The binder covers an acidic stretch of the glycine cleavage system H protein, where strands, loops and a helical segment present a phenylalanine and a methionine among glutamates and aspartates. It is an 84-residue minibinder that meets this surface with its second and fourth helices.

Target sequence: MAKVGKYDLPDDLHHHKGHMWARLEGDILVVGLNDFAQQLAGEVSFVELPMEGDEVKQDEVVGTIETGKWVQKVCAPVAGAITEVNTELEDEATLINTDPYGDGWIFKMTISDKSEIGQLMQGEAAVEWLKKEIAEHEPK

Starting binder: SGYTLEEMKRLALEAYEEFPLKAAFKKAKRLLFETPGLTEDEIERFFDYVERLFRASDDPDREKVLRALAEIRARSLERKRRRQ

Backbone model:
């Protein structure tokens, strides 16, 4: 597990500029909110999940995550169709806080254009991106 | 601390009249989330109302929304029974 400052940023994931992580499992992309965004947002109280079967475009807002102080957008990292949503978040939304890269996953989707995965950040590019995000958005 | 059943029905109707059906569905889910104290019977009556309302829609997403509504209904009742 790589770290950027005090935040975890897994080396093996793709990262979207809206702070969505994406894990490719076969032909399906699993998507969630990264550690920086969940820590900055605070304790999650409600998740507005997308609907299974929704066709989405890259960067499209497909849902929201609400805390006491913030409404975090949930973005589609690539174009495709929503195949599954994590209904456990209806009862235990704080899984996003306690296990953002595991049980805190939000939705799964197909990928319409695999070249869009190559546009997502990973490795050193993701680390450098997150350093800039931390410098810009982290409270002093 | 949440809504009465009649308030939930009124707010669901307002959303149905004002917004696309997918947004009205999201509002119905939000009302249930915000009203954890409903009895099992009140949950059933709310879903009966919303389903009847949404079946009348000509929105192109109607069938998708009705399927999602049935799934949420089943999960909401299961959660209520487990907590009792």
């Amino acid at each position: 597990m790589a770290k950027v400052g005090k935040y975890d940023l897994p080396d093996d994931l793709h990262h979207h500029k809206g702070h969505m992580w994406a894990r490719l499992e076969g032909d399906i992309l699993v998507v969630g909110l990264n550690d920086f965004a969940q820590q900055l947002a605070g304790e999650v109280s409600f998740v507005e999940l997308p609907m299974e079967g929704d066709e989405v475009k890259q960067d499209e807002v497909v849902g929201t995550i609400e805390t006491g102080k913030w409404v975090q957008k949930v973005c589609a990292p690539v174009a495709g169709a929503i195949t599954e949503v994590n209904t456990e978040l209806e009862d235990e939304a704080t899984l996003i806080n306690t296990d953002p890269y595991g049980d805190g996953w939000i939705f799964k989707m197909t990928i319409s254009d695999k070249s869009e995965i190559g546009q997502l950040m990973q490795g050193e590019a993701a680390v450098e991106w997150l350093k800039k995000e931390i410098a810009e958005h982290e409270p002093k | 601390s949440g809504y009465t059943l009649e308030e939930m029905k009124r707010l669901a109707l307002e959303a149905y009249e004002e917004f696309p059906l997918k947004a009205a569905f999201k509002k119905a889910k939000r009302l249930l989330f915000e009203t954890p104290g409903l009895t099992e019977d009140e949950i059933e009556r709310f879903f009966d109302y919303v389903e009847r309302l949404f079946r009348a829609s000509d929105d192109p997403d109607r069938e998708k929304v009705l399927r999602a509504l049935a799934e949420i209904r089943a999960r909401s009742l299961e959660r209520k029974r487990r907590r009792q």

All structures and binding changes here are computed, not measured. Each variant is made from the best design so far. Edited residues belong to the binder, and the partners they touch belong to the target.

## Variant 1

Lys22Thr/Phe33Thr/Lys64Ser/Arg75Gln alters both helices. The lysines lie against Met51 and form salt bridges with Asp54, Phe33 rests on Phe46, and Arg75 touches Thr87 and pairs with Glu90. Against the target, this form is predicted to perform far worse than the start. It cannot be placed reliably, perhaps because so much complementary charge is gone.

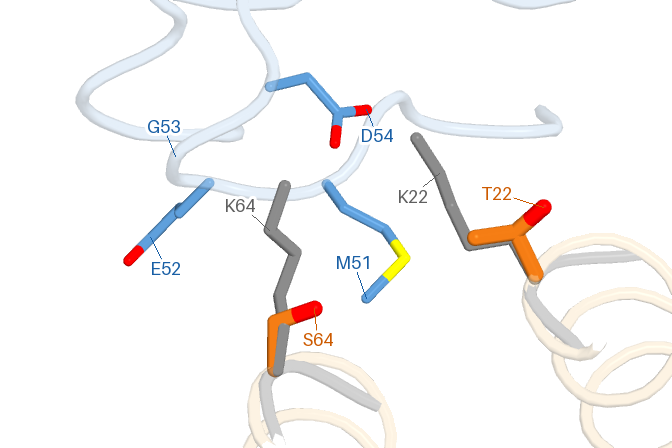
Lys64Ser and Lys22Thr overlaid on the earlier pose near Met51 and Asp54, with old side chains gray, new ones orange and target residues blue. Throughout, dashed lines are the polar contacts of just the one model drawn; the text counts only contacts that most of the models share.

## Variant 2

Phe25Leu/Lys26Glu/Arg30Gln/Phe33Ser alters helix 2, where Phe25 touches Met51, Lys26 touches Glu48, and Arg30 pairs with Glu66 while sharing Phe46 with Phe33. After these edits, the binder is expected to bind far more loosely. No dependable pose emerges. Lost packing and a new acid near Glu48 may both contribute.

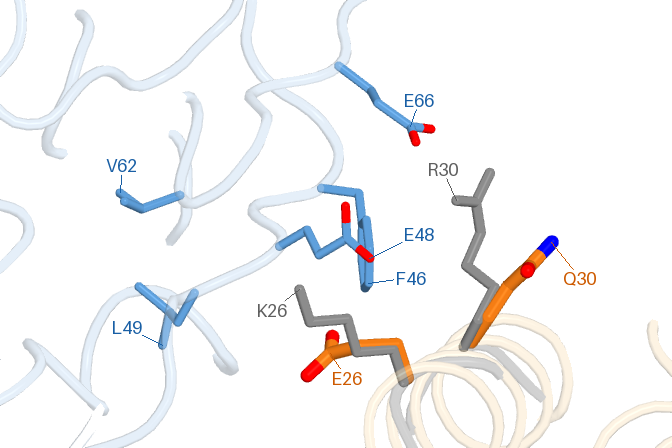
Lys26Glu and Arg30Gln overlaid on the earlier pose near target Phe46, Glu48 and Glu66.

## Variant 3

In Ser1Gln/Lys26Arg/Lys29Leu/Phe33Arg, the original loop residue Ser1 has no steady partner, while helix 2's Lys26 meets Glu48, Lys29 grazes Leu49 and Phe33 meets Phe46. The computed outcome is a looser binder. Its placement is uncertain, so contacts cannot explain the loss.

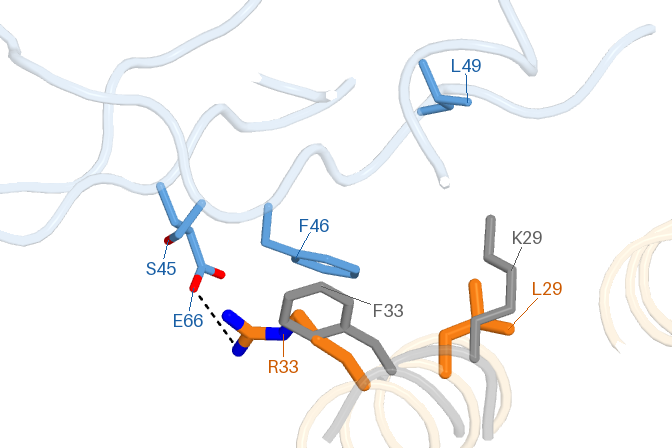
Phe33Arg and Lys29Leu beside target Phe46 and Leu49.

## Variant 4

Phe33His alone changes the ring resting on Phe46. This form is predicted to perform on a par with the start and is not kept. Histidine preserves the packing and hydrogen-bonds to the Ser45 backbone, which may offset its smaller hydrophobic surface.

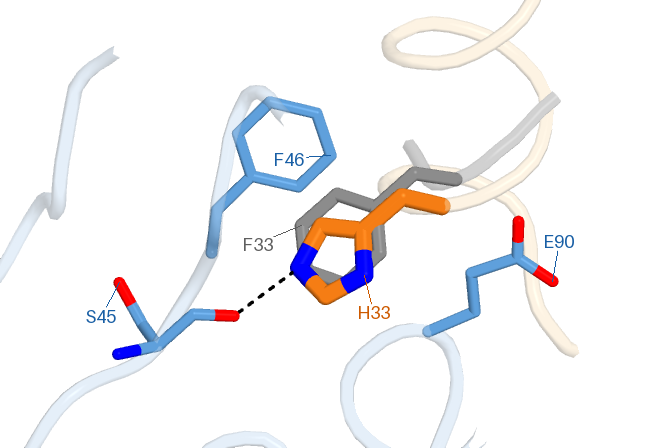
Phe33His beside target Ser45 and Phe46.

## Variant 5

Lys29Arg/Phe33Glu/Arg75Tyr/Arg79Asn replaces the lysine grazing Leu49, the ring on Phe46, and the helix 4 arginines that engage Thr87, Glu90 and Asp91. After these edits, modelled binding is far weaker. No convincing pose is found, plausibly because a more negative binder suits this acidic surface poorly.

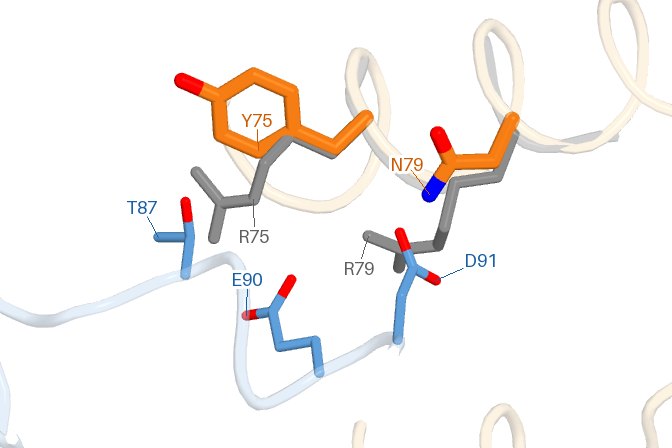
Arg79Asn and Arg75Tyr overlaid on the earlier pose near target Thr87, Glu90 and Asp91.

## Variant 6

Phe33Arg by itself exchanges the ring on Phe46 for a flexible, charged chain. The predicted outcome is a far looser binder, with no reliable pose. Since histidine is tolerated, this position probably favors a ring. Variant 3 includes the same edit yet suffers less, so its other edits may partly compensate.

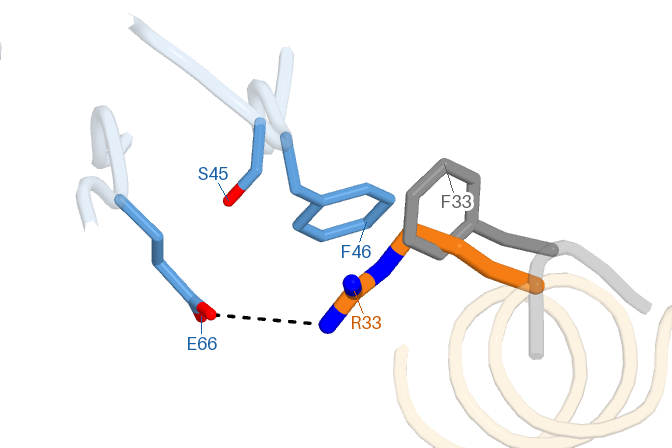
Phe33Arg beside target Ser45, Phe46 and Glu66.

## Variant 7

Lys22Phe/Arg30Lys/Lys64Glu/Arg83Asn changes the lysines at Met51 and Asp54, the arginine at Phe46 and Glu66, and a helix 4 arginine brushing Asp91. This form is predicted to perform far worse than the start. Its pose is unresolved, though repulsion between the new glutamate and target Asp54 is one possible cause.

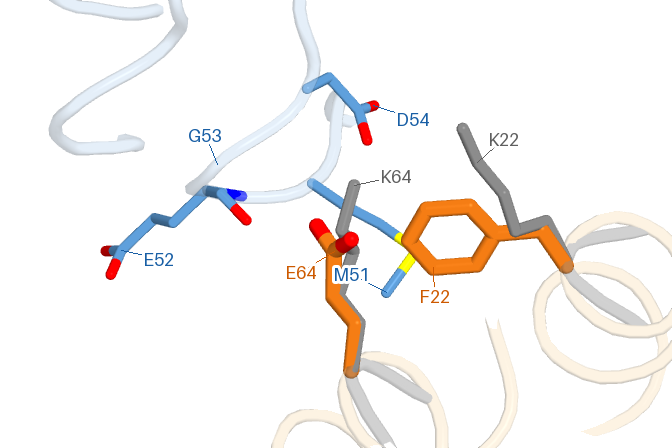
Lys64Glu and Lys22Phe overlaid on the earlier pose near target Met51 and Asp54.

## Variant 8

Lys64Gly removes a helix 4 side chain that lies on Met51 and pairs with Asp54. After this edit, the binder is expected to bind more loosely. Glycine makes no steady contact, and binder Arg79 loses its bridge to Glu90. Lysine probably serves through both its hydrocarbon stem and its charged tip.

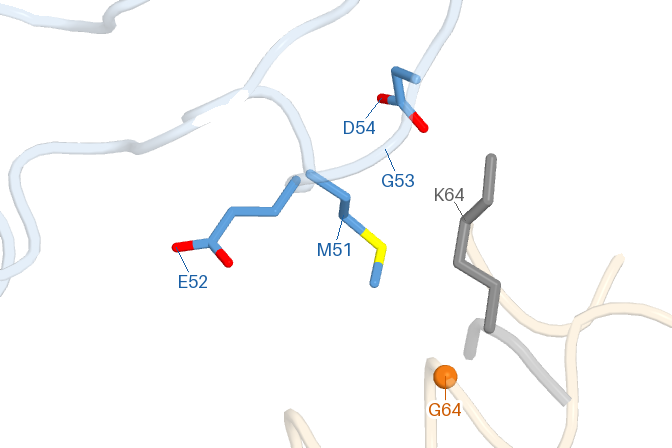
Lys64Gly beside target Met51 and Asp54.

## Variant 9

Ile72Leu reshapes a helix 4 residue that only grazes Glu90. The computed outcome is a far tighter binder, which becomes the best design so far. Leucine touches Glu90 just as lightly, but binder Lys29 now settles against that glutamate. The benefit may be indirect, as leucine generally suits helices better, though the contacts hardly explain its size.

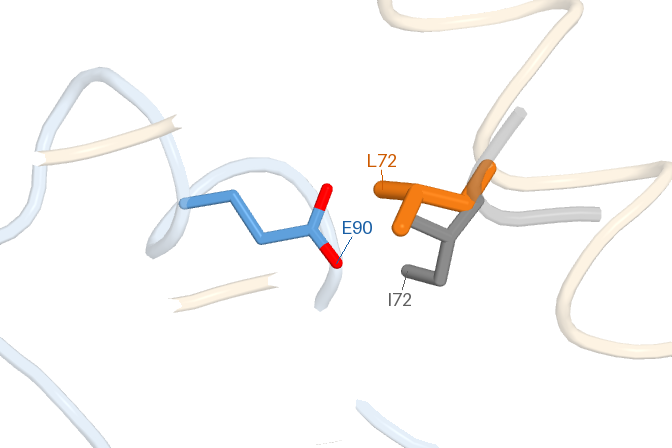
Ile72Leu beside target Glu90.

## Variant 10

Phe25Tyr/Lys29Ala/Phe33His/Glu71Gly builds on the Leu72 design. There, Phe25 touches Met51, Lys29 packs and pairs with Glu90, Phe33 touches Phe46, and Glu71 in helix 4 has no steady partner. This form is predicted to perform better, and all four edits carry forward.

Tyr25 stays on Met51, Ala29 skims Phe46, and His33 holds Phe46 while bonding to the Ser45 backbone. Elsewhere in the binder, Arg30 gains a bridge to Glu48 as Lys26 loses its packing there, and Val65 regains Met51. Removing an acid may help, but no edit can take sole credit.

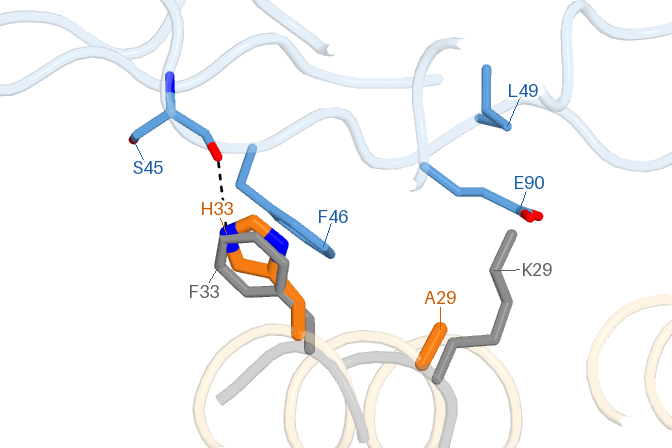
Phe33His and Lys29Ala beside target Ser45, Phe46 and Glu90.

## Variant 11

In Ala29Leu/Arg30Lys/Arg82Lys/Arg83Met, the outgoing Ala29 skims Phe46, and Arg30 lies on that ring while bridging Glu48 and Glu66. Arg82 brushes Asp91, and Arg83 pairs with it. After these edits, predicted binding is weaker. Leu29 reaches Phe46 and Glu90, but Lys30 keeps only Phe46 and Glu66, and positions 82 and 83 disengage. The lost salt bridges likely outweigh the added packing.

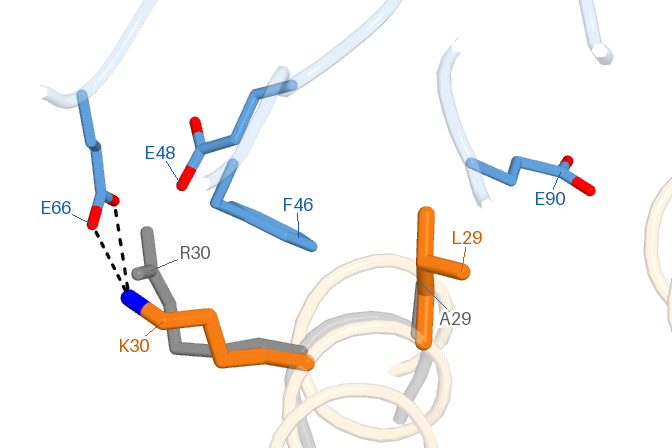
Arg30Lys and Ala29Leu beside target Phe46, Glu48, Glu66 and Glu90.

## Variant 12

Arg83Gly changes only the arginine paired with Asp91 near the end of helix 4. The modelled outcome is a looser binder. Glycine has no lasting contact, although binder Ala68 gains packing on Met51. The salt bridge appears useful, and glycine may also fray the helix.

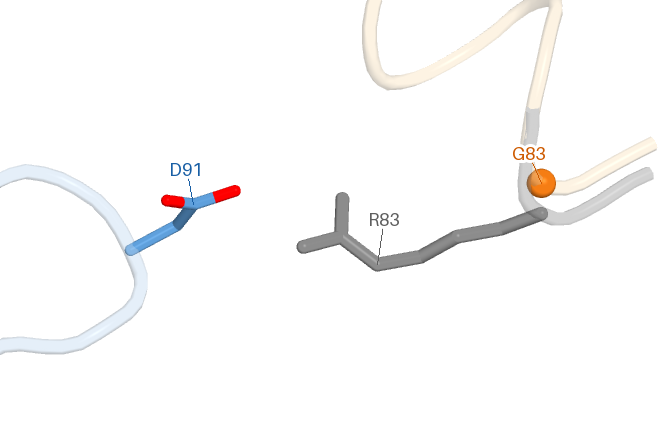
Arg83Gly beside target Asp91.

## Variant 13

Arg79Tyr replaces a residue that hydrogen-bonds to the Thr87 backbone, pairs with Glu90 and leans on Asp91. This form is predicted to perform far worse than the best design so far. Tyrosine retains only the packing, and binder Arg83 loses its bridge to Asp91. Bulk apparently cannot replace arginine's charge and hydrogen bonding.

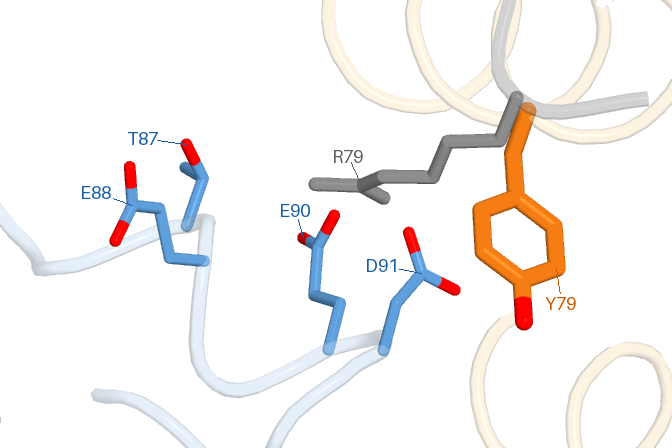
Arg79Tyr beside target Thr87, Glu90 and Asp91.

## Variant 14

Ala29His enlarges the helix 2 residue skimming Phe46. After this edit, the binder is expected to bind about as before, so alanine stays. Histidine presses against Phe46 and Glu90, but the cost of stripping water from its polar ring may cancel that gain.

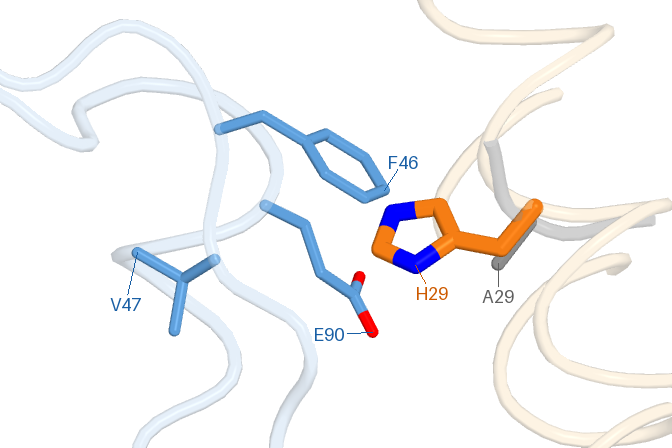
Ala29His beside target Phe46, Val47 and Glu90.

## Variant 15

Lys26Tyr/Arg30Phe/Val65Leu/Leu72Met changes a lysine lightly touching Glu48, Leu49 and Val62, the arginine spanning Phe46, Glu48 and Glu66, a valine on Met51, and the leucine grazing Glu90. The computed outcome is a far looser binder.

Tyr26 lies against Glu48 and Leu49 and bonds to the latter's backbone, Leu65 and Met72 keep the old contacts, and Phe30 and Ala29 rest on Phe46. However, position 30 loses its salt bridges and Arg79 its bond to Thr87, which probably matters more.

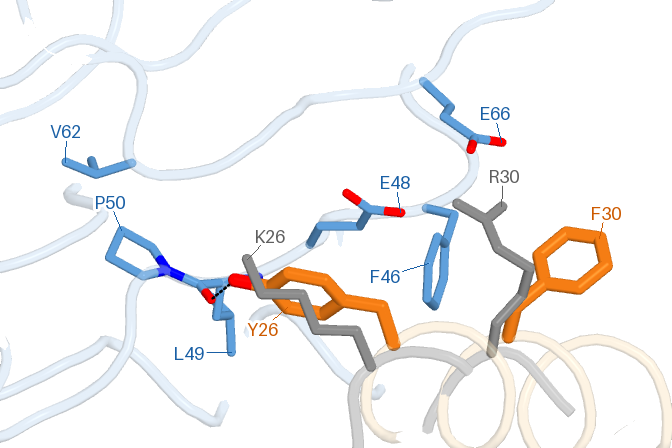
Lys26Tyr and Arg30Phe beside target Phe46, Glu48, Leu49 and Glu66.

## Variant 16

Lys26His replaces only the helix 2 lysine that brushes Glu48, Leu49 and Val62. This form is predicted to perform better than the best design so far and is kept. Histidine sits against Glu48, and binder Ala68 meets Met51. A compact ring may fit more steadily here than a flexible lysine.

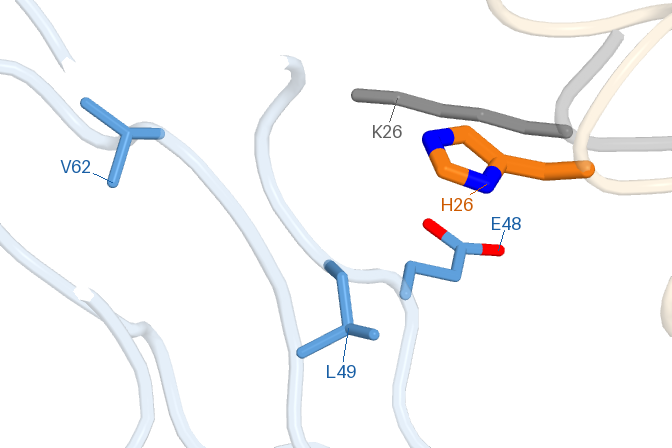
Lys26His beside target Glu48, Leu49 and Val62.

## What the predictions favor

The overall best is variant 16, which carries Phe25Tyr/Lys26His/Lys29Ala/Phe33His/Glu71Gly/Ile72Leu. It has a confidently modelled interface and is predicted to bind far better than the start.

Final binder: SGYTLEEMKRLALEAYEEFPLKAAYHKAARLLHETPGLTEDEIERFFDYVERLFRASDDPDREKVLRALAGLRARSLERKRRRQ

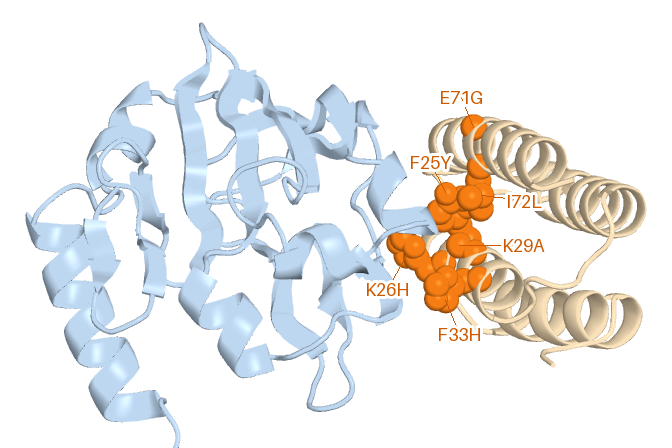
The final complex, with the target pale blue, the binder pale orange and side chains that differ from the start as orange spheres.

The predictions favor long, positive side chains facing the target's acids: Lys22 and Lys64 at Asp54, Arg30 at Glu48 and Glu66, and Arg75, Arg79 and Arg83 along Glu90 and Asp91. Single edits support this at positions 64, 79 and 83, while the evidence for the others comes from contacts and combined edits.

They also favor phenylalanine or histidine at 33 against target Phe46, histidine at 26 against Glu48, and leucine at 72 despite its faint contact. Binder Tyr25, Val65 and Ala68 join the lysines in covering target Met51. The changes to avoid are arginine at 33, glycine at 64 or 83, tyrosine at 79 and, more tentatively, new acids facing the target or extra packing that costs salt bridges.